# Side-chain replacements in a minibinder against an SH3 domain-containing protein

The target is an SH3 domain-containing protein from Chromobacteriaceae, or possibly one domain of it: MKWPVLLTGLLIMTACTPTVKKVVATKQVDIYKEPIDGTSELAFTVQAGDVCTFIDEQQNKVYLFKKVNCDGRLGWTPDWADFDG

The starting binder has 94 residues: SSEEVAFEIDEAIAELAELERRGEDERVVRKRLKSFVLENHPRLSDDEIKVVIKVLKFWAEAYEASGDPELFHRMILARQFEREFRKELKRRAA

Folding the sequences together gives this model.
């Protein structure tokens, strides 16, 4: 029966392409150039309602940083609690 | 009071860490953490928030020092609660 083979093939392809989930800023959030617990240079700021995606994360000694892509702009933030979605 | 809020945060950290340990949706954890902060900071003076921050820092350091991987999510959450209350103090001072 060929049906199970086709489903298995589709699932394998889907599993190899992770789904990136969109998030929405709930307030103004500063996004930094580097995921550093201390002072880091500001890369850009997003406003409430701006759409981003979480594309990576890095746990430092103090904070967990999320890497965001906001309309093609890339940066890091420890303020991931200020995003909904 | 700062004592009441700290007690409720401790319970929230335990609950949210268990949800993360079980692999529950990260969205639920973010929303509940933020809602808790938003509902509680208006009932606290600046000095009371400073007490909450000191307690959260102490808990985070204790969770980290334990070396217990099951407490790792609690450490992350305590640090995030601490950061949220620090941001509120900064907002009030602006």
């Amino acid at each position: 029966m060929k049906w199970p083979v086709l489903l298995t093939g589709l699932l394998i392809m889907t599993a190899c392409t992770p789904t990136v989930k969109k998030v929405v800023a709930t307030k103004q959030v500063d996004i930094y150039k580097e995921p550093i617990d201390g002072t880091s240079e500001l890369a850009f700021t997003v406003q409430a309602g701006d759409v981003c995606t979480f594309i990576d994360e890095q746990q430092n000694k103090v904070y967990l940083f999320k890497k965001v892509n906001c309309d093609g702009r890339l940066g890091w933030t420890p303020d991931w609690a200020d995003f909904d979605g | 009071s700062s004592e009441e809020v700290a007690f409720e945060i401790d319970e929230a950290i335990a609950e949210l860490a268990e949800l993360e340990r079980r692999g529950e949706d990260e969205r639920v954890v973010r929303k509940r953490l933020k809602s808790f902060v938003l509902e509680n900071h208006p009932r606290l003076s600046d000095d009371e928030i400073k007490v909450v921050i000191k307690v959260l820092k102490f808990w985070a350091e204790a969770y980290e020092a334990s070396g217990d991987p099951e407490l790792f999510h609690r450490m992350i959450l305590a640090r995030q609660f601490e950061r949220e209350f620090r941001k509120e103090l900064k907002r009030r001072a602006a």

The site combines a hydrophobic surface, including target V62, Y63, P78 and W80, with acidic D79 and D82 and several nearby lysines. The starting binder meets it mainly through helices 2 and 4. All structures here are computed, and every verdict on binding comes from a predicted score for the interface, with nothing measured.

## Round 1

Binder R83, on helix 4, rests against target Y63 and P78 and forms a salt bridge with D79. What follows from R to N at position 83?

Prediction: Predicted affinity is far lower than for the start, and no reliable pose emerges. Asparagine may be too short to span these contacts.

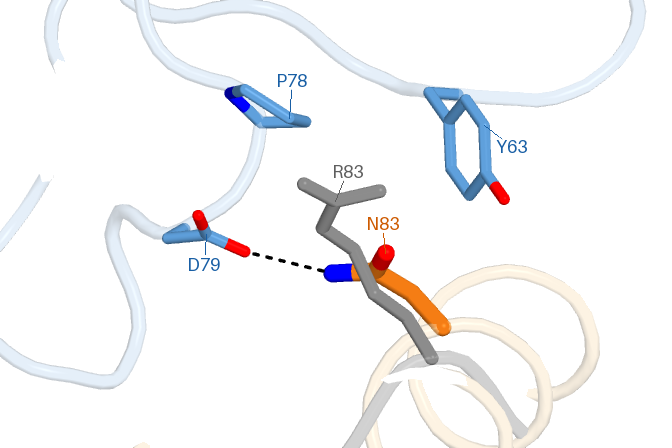
R to N at position 83, with the old side chain gray, the new one orange, and target Y63, P78 and D79 blue. In every panel, a dashed line is a polar contact in that particular model; some don't hold up in repeat predictions, and the text doesn't count them.

## Round 2

Binder K90, on helix 4, has no stable contact with the target. Does K to R at position 90 matter?

Prediction: The variant is superior by the score and becomes the running best. R90 only grazes target Y32, but the binder shifts. Its E26 and R27 settle against target W80, and R27 hydrogen-bonds to the target F83 backbone, while salt bridges to target K21 and K66 disappear. The gain may come from this repositioning.

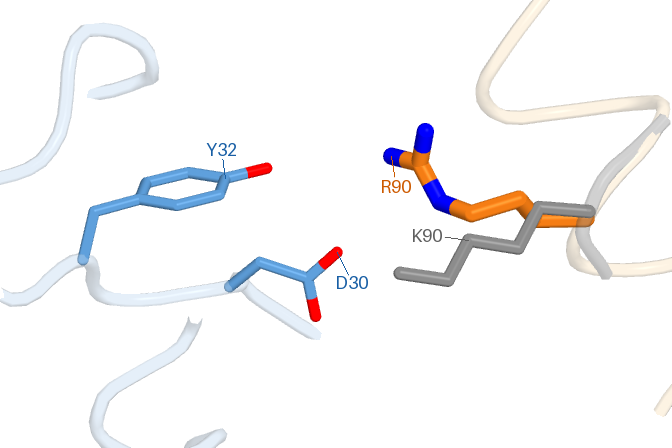
K to R at position 90 near target D30 and Y32, with the old binder overlaid on the new pose.

## Round 3

On helix 2, binder R27 touches target W80, bonds to the F83 backbone and pairs with D84. How does R to G at position 27 fare?

Prediction: Predicted affinity is about the same, so arginine stays. G27 has only glancing contact with target K21 and G85. In a shifted pose, binder D25 and E26 regain salt bridges to target K21 and K66, which may offset the losses.

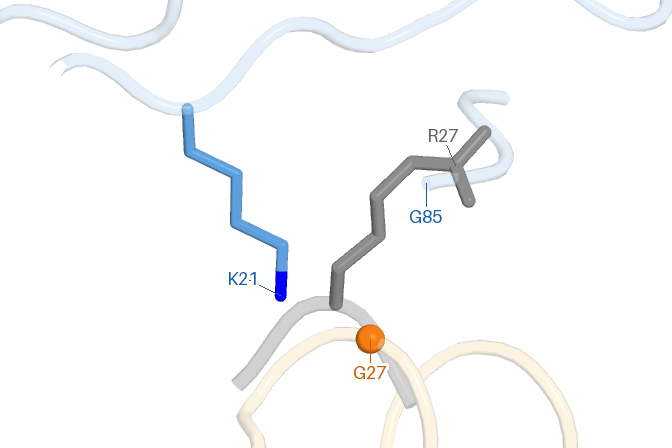
R to G at position 27 near target K21 and G85, overlaid in the new pose.

## Round 4

Binder E64, on helix 3, forms a salt bridge with target K61. What does E to H at position 64 do?

Prediction: This design is far inferior by the score and cannot be placed with confidence. Histidine lacks a negative charge, which suggests that the charge pair matters.

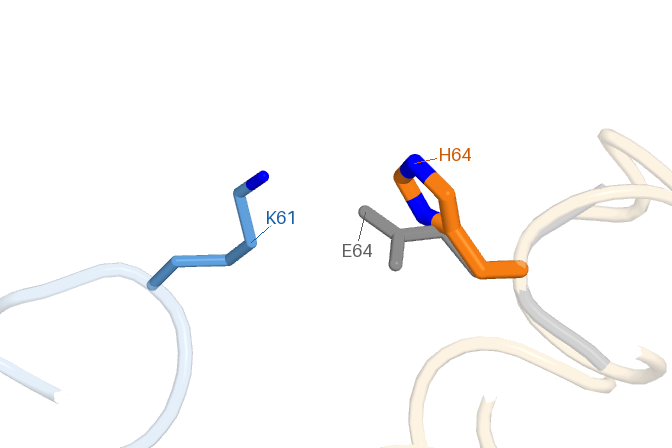
E to H at position 64 near target K61, overlaid in the earlier pose.

## Round 5

From helix 2, binder K34 pairs with target D79 and D82. What is the effect of K to R at position 34?

Prediction: Predicted affinity is much lower, and the pose becomes uncertain. The charge is preserved, so arginine's broader tip may fit poorly between the aspartates.

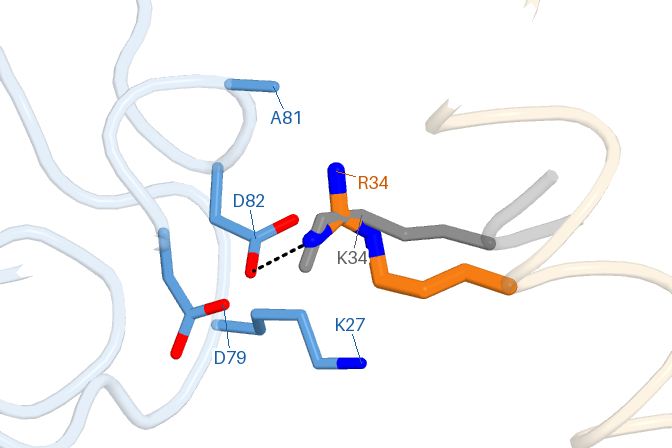
K to R at position 34 beside target K27, D79, A81 and D82.

## Round 6

Binder R27 contacts target W80, F83 and D84. What happens with R to A at position 27?

Prediction: The two designs are about level by the score, and the running best stands. A27 touches target G85. As with glycine, the pose shifts and salt bridges to target K21 and K66 return, perhaps compensating.

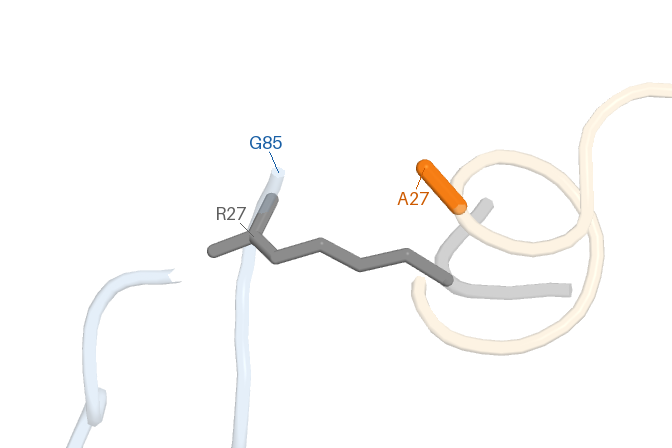
R to A at position 27 near target G85, overlaid in the new pose.

## Round 7

Binder E26, on helix 2, lies against target W80. How does E to D at position 26 compare?

Prediction: Predicted affinity is lower. The binder moves, D26 pairs with target K21 and K66, and binder R27 loses its hold on target W80, F83 and D84. The shorter acid's salt bridges apparently do not repay those losses.

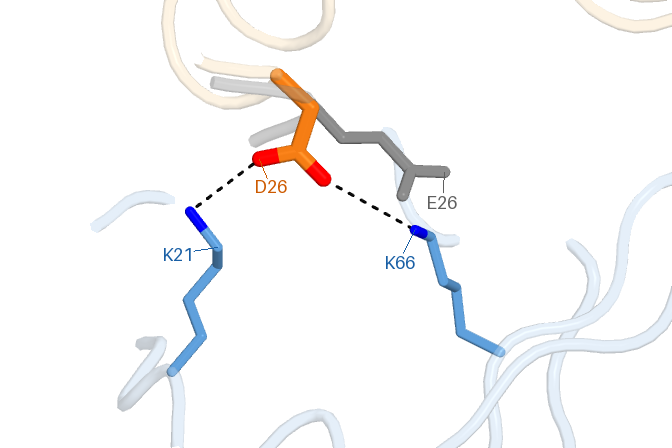
E to D at position 26 near target K21 and K66, overlaid in the new pose.

## Round 8

Binder R83 now hydrogen-bonds to target Y32, leans on Y63 and pairs with D79. What comes of R to H at position 83?

Prediction: There is little change in predicted affinity, and arginine is kept. H83 sits against target Y32 and Y63 and hydrogen-bonds to D79. Its flat, polar ring may stand in for arginine's flat guanidinium group.

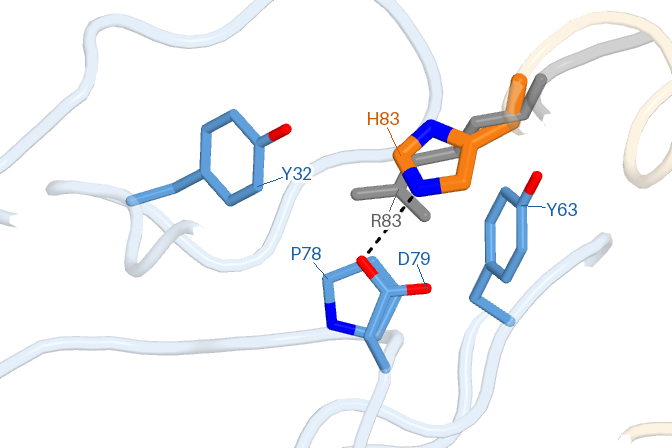
R to H at position 83 among target Y32, Y63, P78 and D79.

## Round 9

With binder R83 still engaging target Y32, Y63 and D79, what does R to K at position 83 give?

Prediction: Lysine is far inferior by the score, with no dependable pose. Given the histidine result, a broad, flat group able to donate hydrogen bonds seems more important here than positive charge alone.

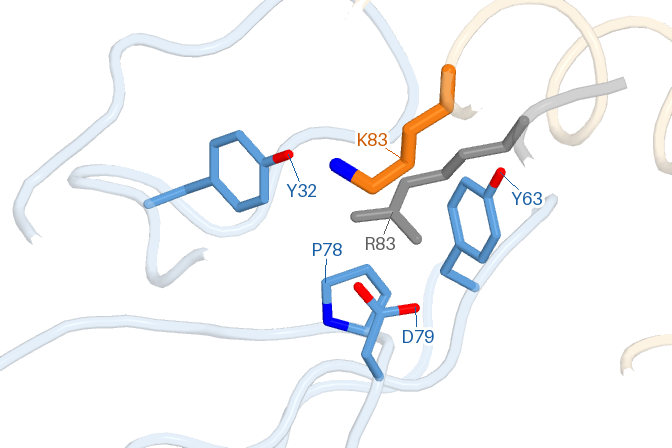
R to K at position 83 among target Y32, Y63, P78 and D79.

## Round 10

Binder E26 rests on target W80. What results from E to Q at position 26?

Prediction: Predicted affinity is far lower. The pose shifts, Q26 merely brushes target K66, and binder R27 leaves target W80 and F83. Glutamine keeps the length and aspartate the charge, so both properties probably count, charge more so.

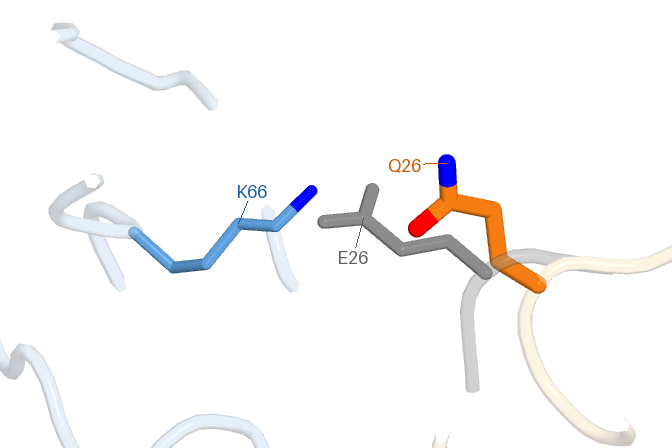
E to Q at position 26 near target K66, overlaid in the new pose.

## Round 11

Binder R83 reaches target Y32, Y63 and D79. How does R to V at position 83 perform?

Prediction: By the score, valine is greatly inferior, and the complex has no trustworthy arrangement. A short, branched hydrocarbon cannot supply the polar bonds and probably covers the tyrosines poorly.

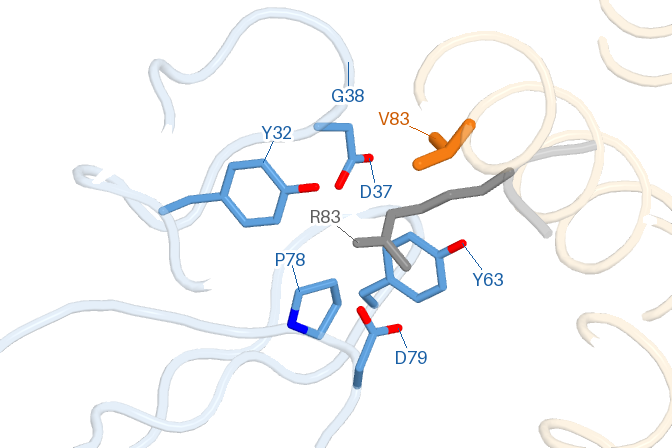
R to V at position 83 with target Y32, D37, G38, Y63, P78 and D79.

## Round 12

Binder K34 bridges target D79 and D82. What should be expected of K to Y at position 34?

Prediction: The replacement gives much lower predicted affinity and no convincing pose. Together with the arginine result, this suggests that the two acids favor a slender, positive side chain.

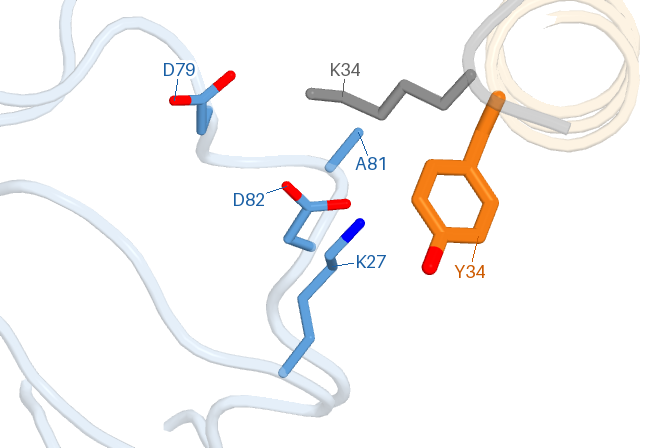
K to Y at position 34 near target K27, D79, A81 and D82, overlaid in the earlier pose.

## Round 13

Binder R27 meets target W80, the F83 backbone and D84. Where does R to K at position 27 lead?

Prediction: Predicted affinity is higher, and lysine joins R90 in the running best. Binder K27 keeps the target W80 and F83 contacts and adds A81, giving up the D84 salt bridge. Its narrower tip may fit this surface more snugly.

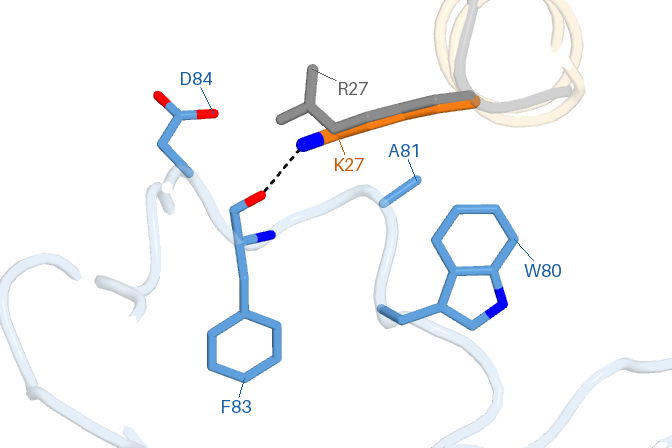
R to K at position 27 beside target W80, A81, F83 and D84.

## Round 14

Binder R83 contacts target Y32, Y63, P78 and D79. What does E in its place, R to E at position 83, bring?

Prediction: The variant is far inferior by the score, and its placement is unresolved. Glutamate probably repels target D79, where arginine and histidine each offer a bond.

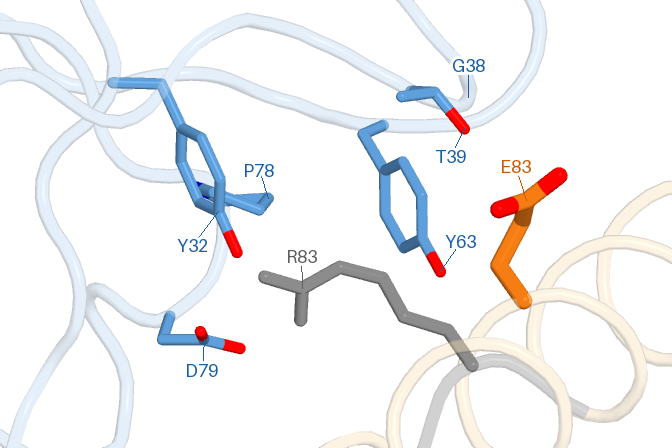
R to E at position 83 with target Y32, G38, T39, Y63, P78 and D79.

## Round 15

Binder R79, on helix 4, touches target V62 and hydrogen-bonds through its own backbone to target Y63. How does R to I at position 79 turn out?

Prediction: Isoleucine has lower predicted affinity. It still meets target V62, but the backbone bond is gone and binder R83 loses target P78. Branching near the backbone may alter how the helix sits.

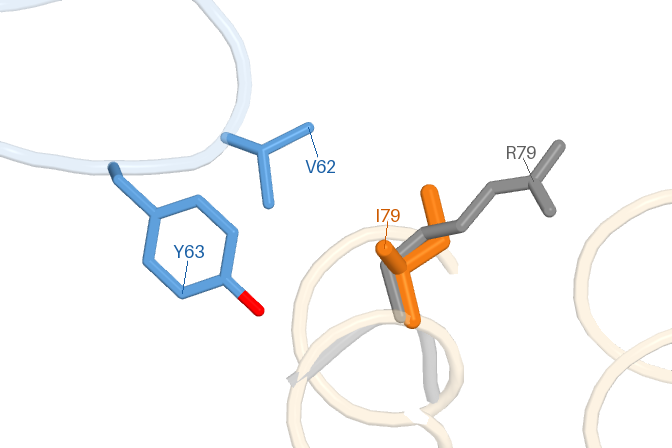
R to I at position 79 beside target V62 and Y63.

## Round 16

Binder R30, on helix 2, lies along target W80 and hydrogen-bonds to the P78 backbone. What follows from R to S at position 30?

Prediction: Predicted affinity is far lower. S30 scarcely reaches target A81, which binder K31 now touches. Serine is probably too small to cover the tryptophan or reach that backbone.

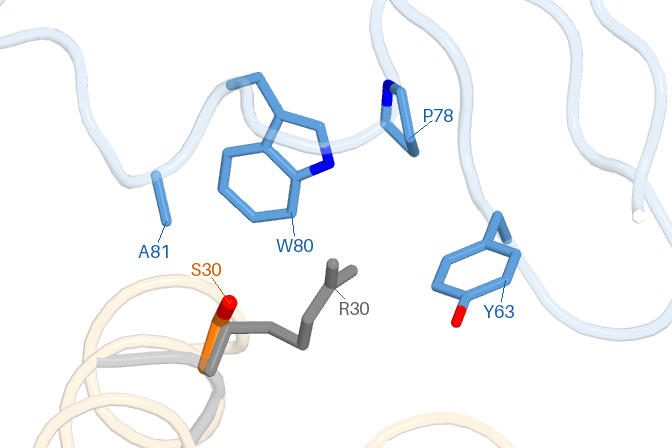
R to S at position 30 with target Y63, P78, W80 and A81.

## Round 17

Binder K27 rests on target W80 and A81 and bonds to the F83 backbone. What does K to L at position 27 do?

Prediction: Leucine is far inferior by the score. It keeps the packing but loses the hydrogen bond, and binder R79 loses its bond to target Y63. Unlike glycine and alanine, it brings no compensating salt bridges elsewhere, which may explain the cost.

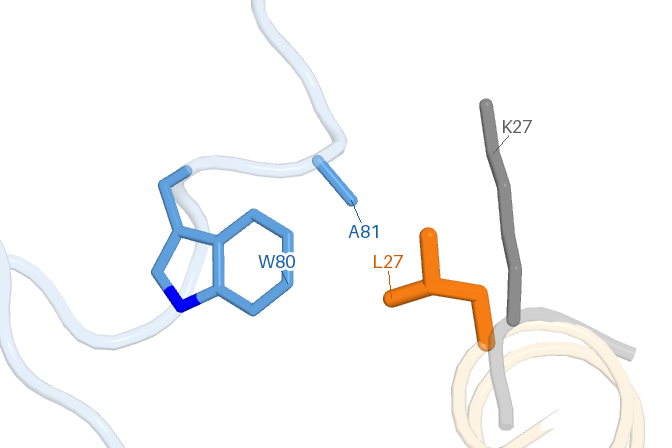
K to L at position 27 near target W80 and A81, overlaid in the new pose.

## Round 18

Binder L38, on helix 2, makes no lasting target contact. What is the effect of L to E at position 38?

Prediction: Predicted affinity is higher, making this the running best. E38 forms a salt bridge with target K27, likely extending the interface without disturbing the rest.

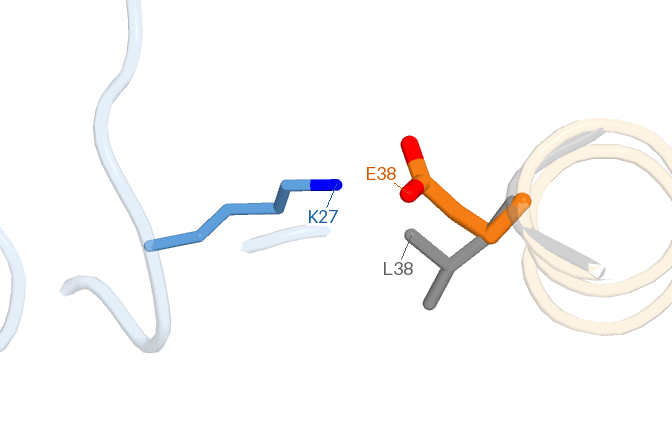
L to E at position 38 beside target K27.

## The final design

The overall best carries K to R at position 90, R to K at position 27 and L to E at position 38. Its modelled interface is confident, and its predicted affinity is far higher than that of the start.

Final sequence: SSEEVAFEIDEAIAELAELERRGEDEKVVRKRLKSFVEENHPRLSDDEIKVVIKVLKFWAEAYEASGDPELFHRMILARQFEREFRKELRRRAA

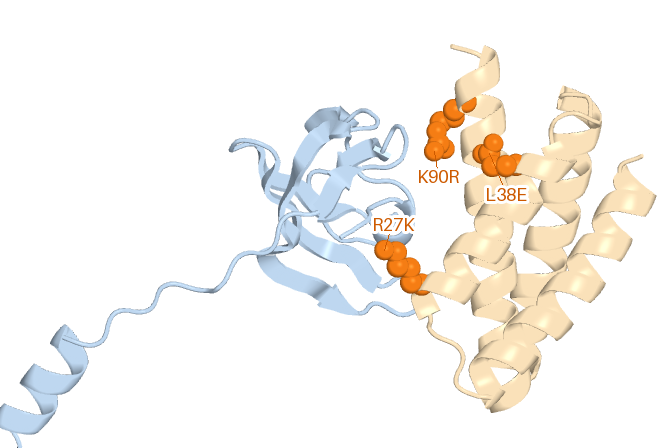
The final complex, with the target pale blue, the binder pale orange and side chains that differ from the start as orange spheres.

## What this target wants from a binder

Around target W80, the predictions favor long, charged side chains that also pack: binder E26, K27 and R30, with the lysine bonding to the target F83 backbone. At the acidic patch, they favor binder K34 between target D79 and D82, and arginine or histidine at binder position 83, linking target Y63 and D79.

They also favor acids facing the target's lysines, with binder E64 opposite K61 and binder E38 opposite target K27. Arginine is preferred at binder position 79, against target V62, and at 90, where it may act through the pose.

The predictions argue against shortening binder residues 26 or 30, removing the charge at 26 or 64, and placing leucine at 27, tyrosine at 34 or isoleucine at 79. Asparagine, valine and glutamate are all disfavored at 83. Lysine and arginine should not be treated as interchangeable: the score prefers lysine at 27 and 34, and arginine at 83 and 90.